The starting design is a 65-residue helical minibinder, modelled against a bacterial secretion system C-terminal sorting domain-containing protein. It lies across a group of the target's strands and an adjoining loop.

The target sequence, which may be a single domain of the protein: MSAPMSALFIRRITGTHGRSMYTLDLSVLTGVASPTRAAPVSFTLQQNYPNPFNPATAISYSVNREAFVQLMVFDVLGRKVATLVNERLPAGSYQALFNGEGLASGVYWYRLQAGDQSMQKKMVLVR

The starting binder: SNNPNYMSEKDKREIAKIMIDDLRELGKYKEARELEEAVERVKELPPEERRDALAQAAKRFSKYL

Backbone model:
Amino acid sequence: MSAPMSALFIRRITGTHGRSMYTLDLSVLTGVASPTRAAPVSFTLQQNYPNPFNPATAISYSVNREAFVQLMVFDVLGRKVATLVNERLPAGSYQALFNGEGLASGVYWYRLQAGDQSMQKKMVLVR
Amino acid sequence: SNNPNYMSEKDKREIAKIMIDDLRELGKYKEARELEEAVERVKELPPEERRDALAQAAKRFSKYL
Repeated sequence: MSAPMSALFIRRITGTHGRSMYTLDLSVLTGVASPTRAAPVSFTLQQNYPNPFNPATAISYSVNREAFVQLMVFDVLGRKVATLVNERLPAGSYQALFNGEGLASGVYWYRLQAGDQSMQKKMVLVR
Repeated sequence: SNNPNYMSEKDKREIAKIMIDDLRELGKYKEARELEEAVERVKELPPEERRDALAQAAKRFSKYL
């Protein structure tokens, strides 16, 4: 019986509007095994809002484990027009902003990739 | 290969499926069937031509969305 001590975390939500949700577990370290905290965050990609958009939109997503995360925007021919996220991120929920200024009106695709997981959705730019 | 500047064939097949579903939701059943048929015909092409064929199908049908 040599399991290491686990931390008890205190959750704090510091903002309800806009683009961030901070999770801070308020914890006092104990000598007991860490209980399961909030339900695991799923791997999700939400529909952008607003959609259609002009010229800016927000893309909310979540990853269920630490991974190198890519969120990219492509035109209808599958050519990349933007990189919104390209970094290692812990499990959590996130939001990225996309500004379509200078792009033609039409259908665009955004792809979230985290390790071997990926999801894609359509968005419509109206200028 | 997995080039981040370019969607893979798998990604483009998923896009076509999303487009077919959207066309059906809009009541554009002829266009949905035509895109579905175009995607099926891509399987008859050499593998190196499939990505571009899917892109051209998506472009052709995007005007109905």

All structures and outcomes described here are computer predictions, and none has been measured.

Helix 1 of the binder sets I15, I18 and M19 against target W109, flanked by salt bridges from D11 to target R111 and from D22 to target K122. Helix 3 rests on V76 and L77 of the target's loop, while binder N5 and M7 pair their backbones with target K80 and G78. Each mutant is made from the best design so far, the incumbent, and compared with it.

The first mutant changes I to N at position 15 and I to M at position 18, where both isoleucines lie against target W109. It is predicted to bind far more tightly and becomes the incumbent. Both new residues still meet the tryptophan. N15 adds a hydrogen bond to target Q120, as binder E14 loses its own, and M18 extends to target Q120 and K121. A well-placed amide and a longer, flexible side chain may both help, but their shares cannot be separated.

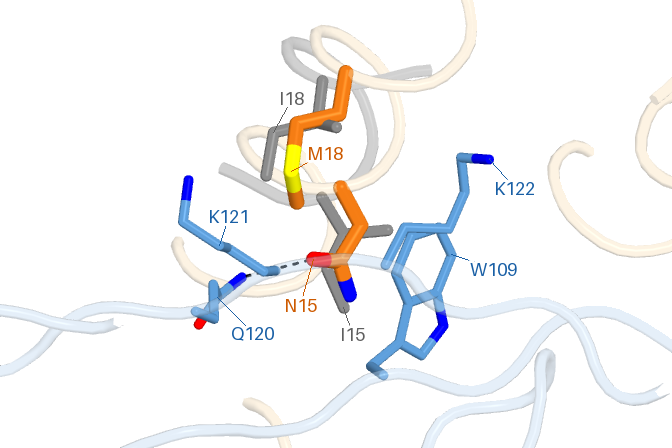
I to N at position 15 and I to M at position 18 beside target W109, Q120, K121 and K122, with old side chains gray, new ones orange and target residues blue. Each close-up shows one of several predicted models, with close polar atoms joined by dashes; a bond that most other predictions lack is treated as absent in the text.

In helix 3, S to N at position 62 replaces a small residue that sits against target V107. The substitution is predicted to be very damaging. N62 touches both V76 and V107 of the target, but binder K59 loses V76, and binder D22 and L65 no longer pack against target K122. The larger amide may push this end of the binder out of place.

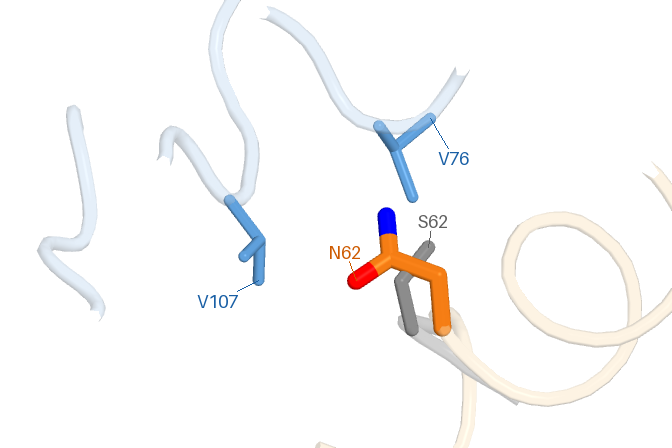
S to N at position 62, with target V76 and V107.

The next mutant combines K to L at position 12 with N to I at position 15. The lysine hydrogen-bonds to the backbone of target L77, and the asparagine engages target W109 and Q120. Together the substitutions are predicted to impair binding. L12 finds no steady partner, and I15 touches W109 and Q120 without a hydrogen bond. Other contacts shift, with binder D11 losing its backbone hydrogen bond to Q120. The loss of polar links is a plausible cause, though either substitution could be responsible.

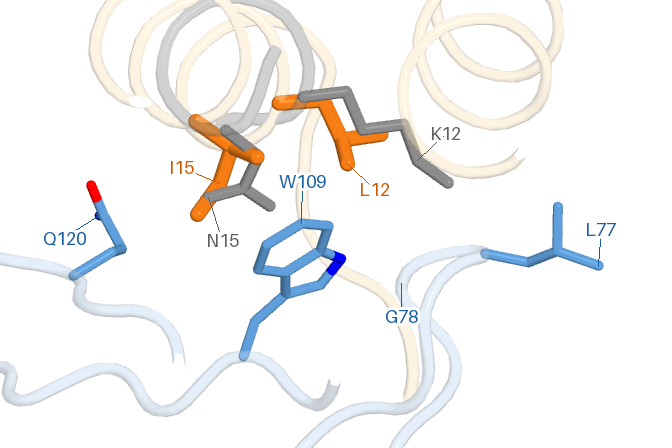
K to L at position 12 and N to I at position 15, with target L77, G78, W109 and Q120.

M to A at position 7 and L to M at position 65 alter opposite ends of the binder. M7 lies against target F74, G78 and W109, and L65 against target V107 and K122. This mutant is predicted to bind much more weakly. A7 keeps the same neighbours, whereas M65 retains only K122. In helix 1, M18 and M19 leave W109 and N15 loses its bond to target Q120, which suggests that one or both ends help to seat the middle of the interface.

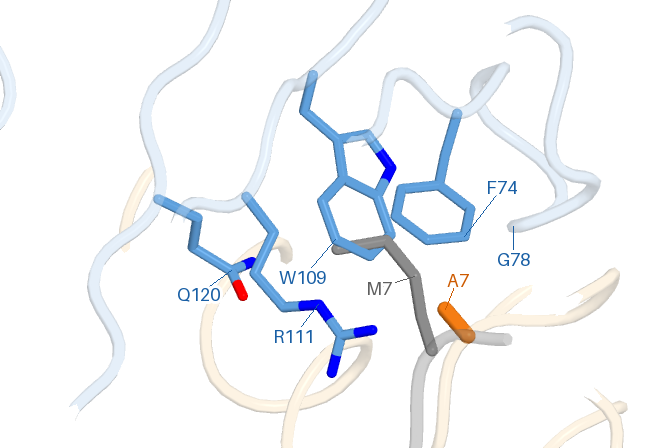
M to A at position 7, with target F74, G78, W109, R111 and Q120.

Another pairing changes M to R at position 7, beside target F74, G78 and W109, and A to V at position 55, where alanine meets target L77. The predicted damage is severe, and the binder has no reliable placement from which to read contacts. A charge in largely nonpolar surroundings could be costly, as could a branched side chain in a tight space.

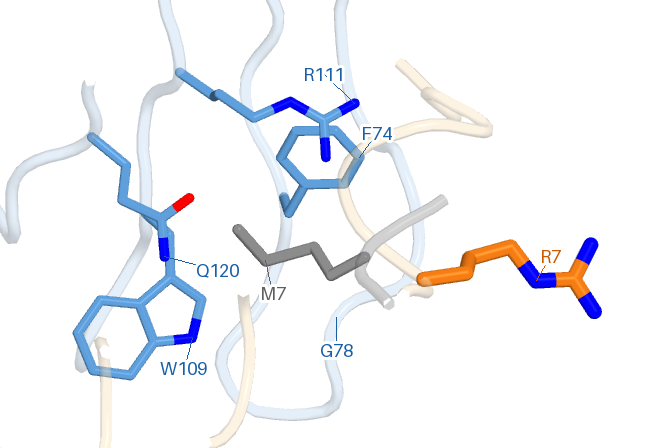
M to R at position 7, laid onto the earlier design's pose, with target F74, G78, W109, R111 and Q120.

A to L at position 58 enlarges a helix 3 residue that only grazes target V76. It is predicted to improve binding, and the mutant becomes the incumbent. L58 reaches target W109, so helix 3 now joins helix 1 on that ring. Binder Y6 also gains contact with target R79, while K12 loses its bond to the backbone of target L77. The leucine probably fills nonpolar space that alanine leaves empty.

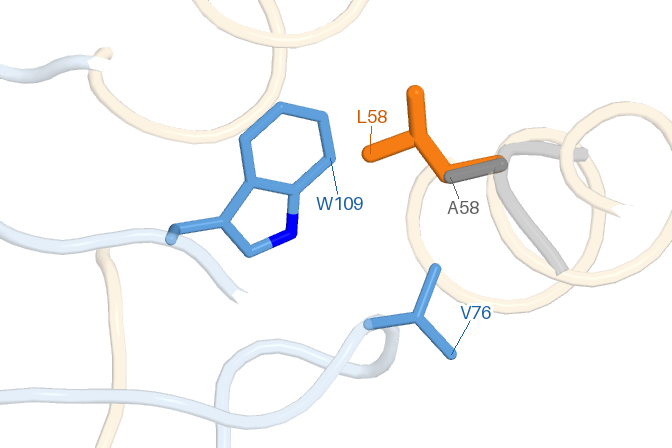
A to L at position 58, with target V76 and W109.

At the binder's C terminus, L to N at position 65 replaces a leucine that leans on target K122. Binding is predicted to be much weaker. N65 still touches the lysine and even hydrogen-bonds to it, while binder M18 loses target K121. Lysine has a long hydrocarbon stem, and covering it may be worth more than a hydrogen bond that must compete with water.

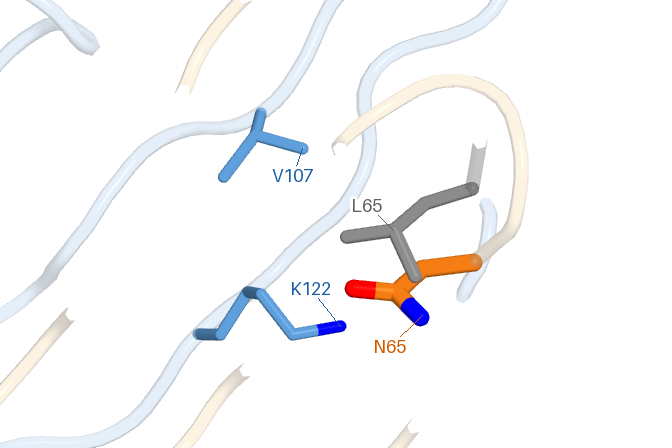
L to N at position 65, with target V107 and K122.

N to I at position 15 is then made alone, at the residue that touches target W109 and bonds to Q120. It is predicted to impair binding greatly, and no dependable bound arrangement emerges. Since this restores the starting residue, it indicates that the asparagine matters in its own right in the incumbent, probably through a side-chain hydrogen bond that isoleucine cannot make.

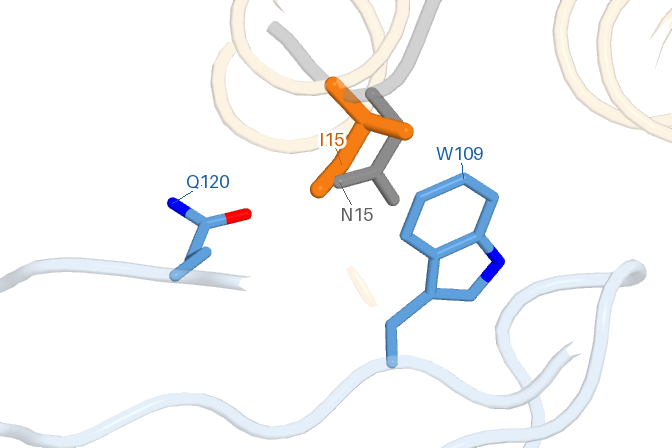
N to I at position 15, with target W109 and Q120.

A to Y at position 55 puts an aromatic ring where a methyl group meets target L77. The mutant is predicted to bind far more weakly, and its position on the target is uncertain. Helix 3 may pass too close to the loop to admit a larger residue, a reading that also fits the earlier mutant carrying valine here.

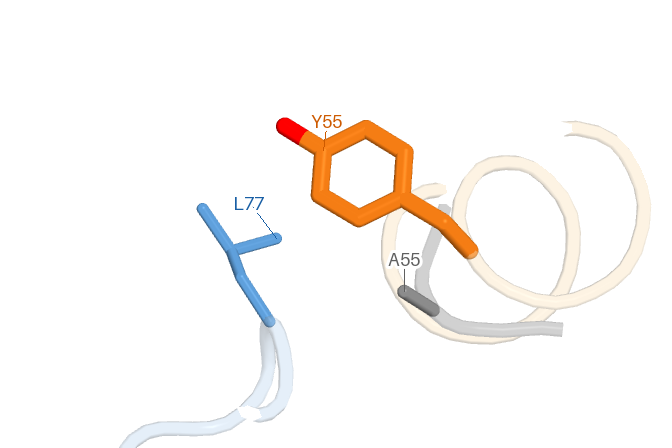
A to Y at position 55, with target L77.

E to L at position 14 comes with K to R at position 59. The glutamate makes only slight contact with target Q120, and the lysine lies along target V76 and L77. The pair is predicted to be tolerated, with no clear gain, so the incumbent stays. L14 settles against Q120, R59 keeps both loop contacts, and binder K12 regains its bond to the L77 backbone. Arginine presumably offers much the same stem for packing as lysine.

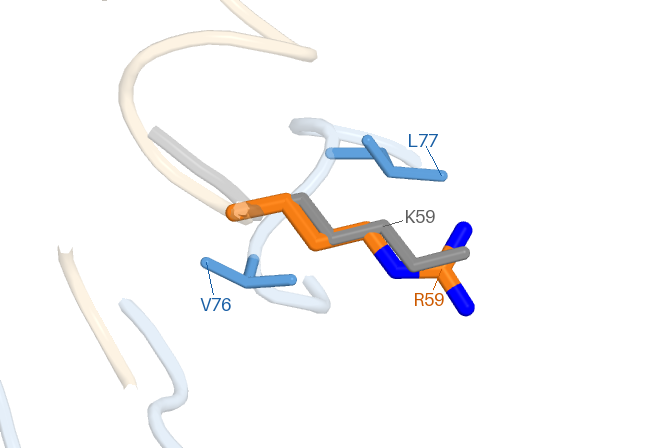
K to R at position 59, with target V76 and L77.

M to E at position 18 replaces the side chain spanning target W109, Q120 and K121. This substitution is predicted to be highly damaging. E18 gives up those contacts for a salt bridge with target K122, and binder L58 also loses W109. The new ion pair apparently cannot repay the loss of nonpolar cover around the tryptophan.

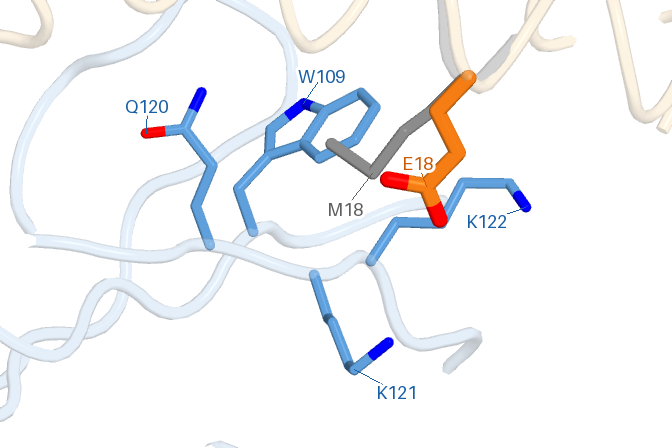
M to E at position 18, with target W109, Q120, K121 and K122.

The following mutant has P to E at position 4 and N to M at position 15. The proline brushes target M72, F74, K80 and R111, while the asparagine holds target W109 and Q120. Much weaker binding is predicted. E4 remains peripheral. M15 touches W109 but makes no bond to Q120, and binder M18 slips off W109. Position 15 is the likelier cause, given the results with isoleucine, although an effect of removing the proline cannot be excluded.

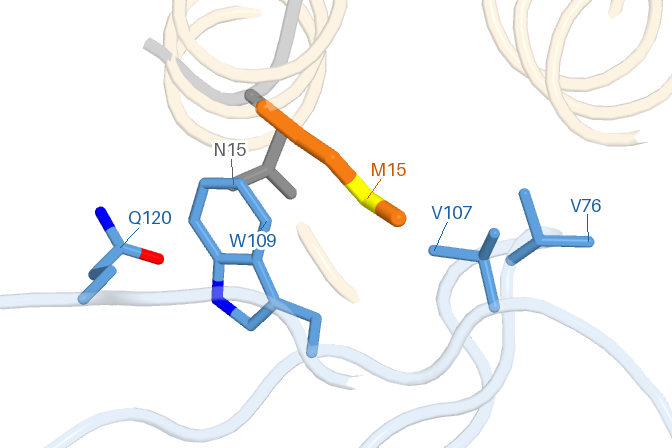
N to M at position 15, with target V76, V107, W109 and Q120.

N to E at position 5 changes a loop residue that pairs backbones with target K80 and makes a further hydrogen bond to it. Predicted binding is essentially unchanged, and the substitution is not kept. E5 preserves the backbone pairing and forms a salt bridge with K80. The backbone link may be what matters here, with either polar side chain serving about equally.

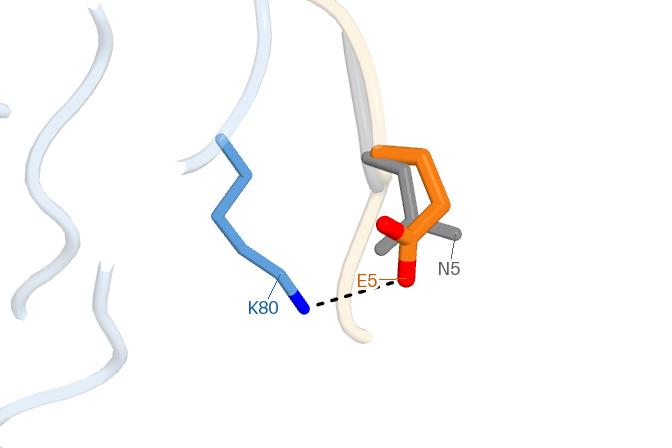
N to E at position 5, with target K80.

K to Y at position 59 exchanges the lysine lying over target V76 and L77 for an aromatic residue. It is predicted to be neutral, leaving the incumbent in place. Y59 covers the same two residues. With lysine, arginine and tyrosine all accommodated, this position seems to need packing surface more than charge.

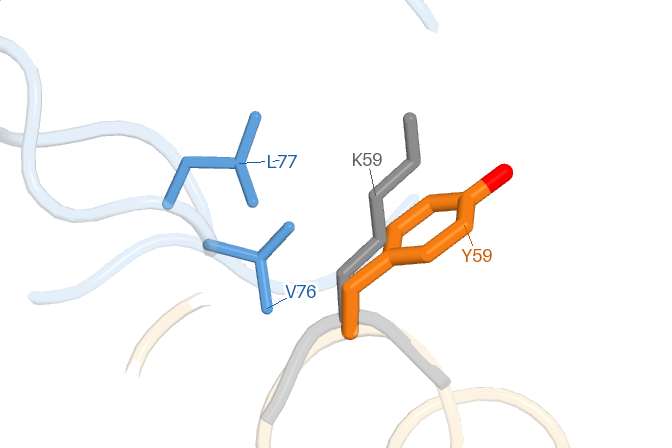
K to Y at position 59, with target V76 and L77.

D to R at position 11 is combined with N to D at position 15. D11 has a salt bridge to target R111 and a backbone hydrogen bond with target Q120, and N15 contacts target W109 and Q120. The combination is predicted to impair binding severely, and yields no trustworthy model of the complex. R11 would face a like charge in R111, and D15 would bring a carboxylate against the tryptophan. Either could account for the result.

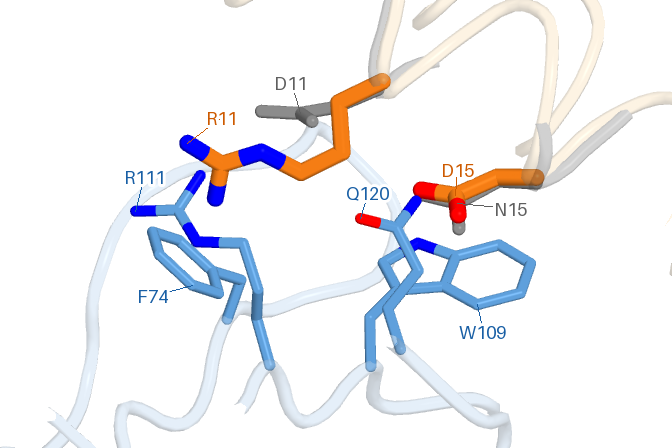
D to R at position 11 and N to D at position 15, laid onto the earlier design's pose, with target F74, W109, R111 and Q120.

D to E at position 11 is combined with K to L at position 12. The aspartate links to target R111 and Q120, while the lysine now only skims target L77 and G78. These substitutions are predicted to be advantageous, and both pass into the incumbent. E11 keeps the salt bridge and backbone hydrogen bond and adds packing against Q120. L12 scarcely reaches G78, but binder R51 gains hydrogen bonds to the backbones of target L77 and G78. The longer acid may fit better, or removing the lysine may let R51 approach the loop; neither substitution is tested alone.

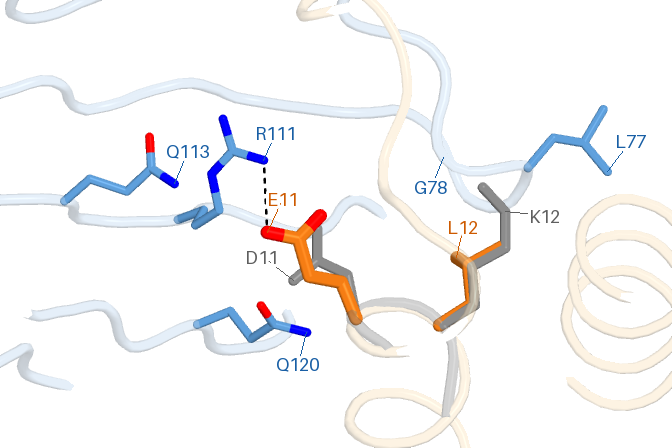
D to E at position 11 and K to L at position 12, with target L77, G78, R111, Q113 and Q120.

P to A at position 4 accompanies E to S at position 14. The proline lightly touches target M72, F74 and K80, and the glutamate target Q120. The mutant is predicted to bind about as tightly as the incumbent and is not carried forward. A4 grazes K80 and S14 grazes Q120, while binder N5 loses a hydrogen bond to K80. Both substituted positions appear to contribute little.

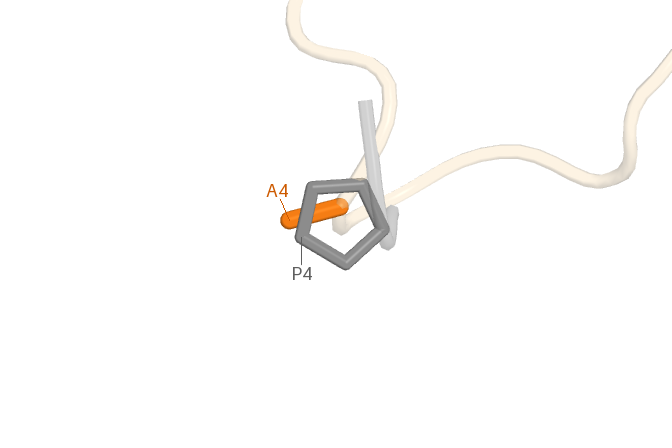
P to A at position 4, with no target residue near enough to be drawn.

The best design overall carries D to E at position 11, K to L at position 12, I to N at position 15, I to M at position 18 and A to L at position 58. It is predicted to bind far more tightly than the starting design, and its interface is modelled with confidence.

Its sequence: SNNPNYMSEKELRENAKMMIDDLRELGKYKEARELEEAVERVKELPPEERRDALAQALKRFSKYL

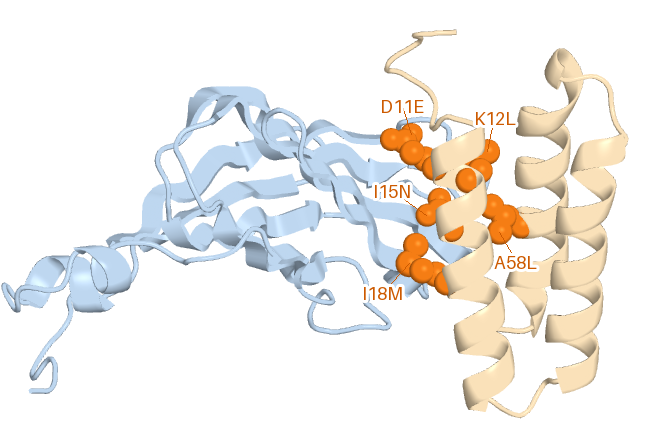
The whole final complex, with the target pale blue, the binder pale orange and the side chains that differ from the start shown as orange spheres.

The predictions favor a binder that surrounds target W109 with nonpolar side chains, here M7, M18, M19 and L58, and meets the neighbouring polar residues in kind. That means asparagine at position 15 for target Q120, an acid at position 11 for target R111, and, in the best design, D22 for target K122. Along the target's loop, binder N5, M7 and R51 hydrogen-bond to the backbone. Small residues are favored at positions 55 and 62, and leucine at position 65, whereas positions 5, 14 and 59 accept some variety and position 4 accepts alanine. The predictions disfavor a nonpolar residue at position 15, an acid at position 18 and added bulk where helix 3 already lies close to the target. They also weigh against trading nonpolar packing for a new hydrogen bond or salt bridge to target K122.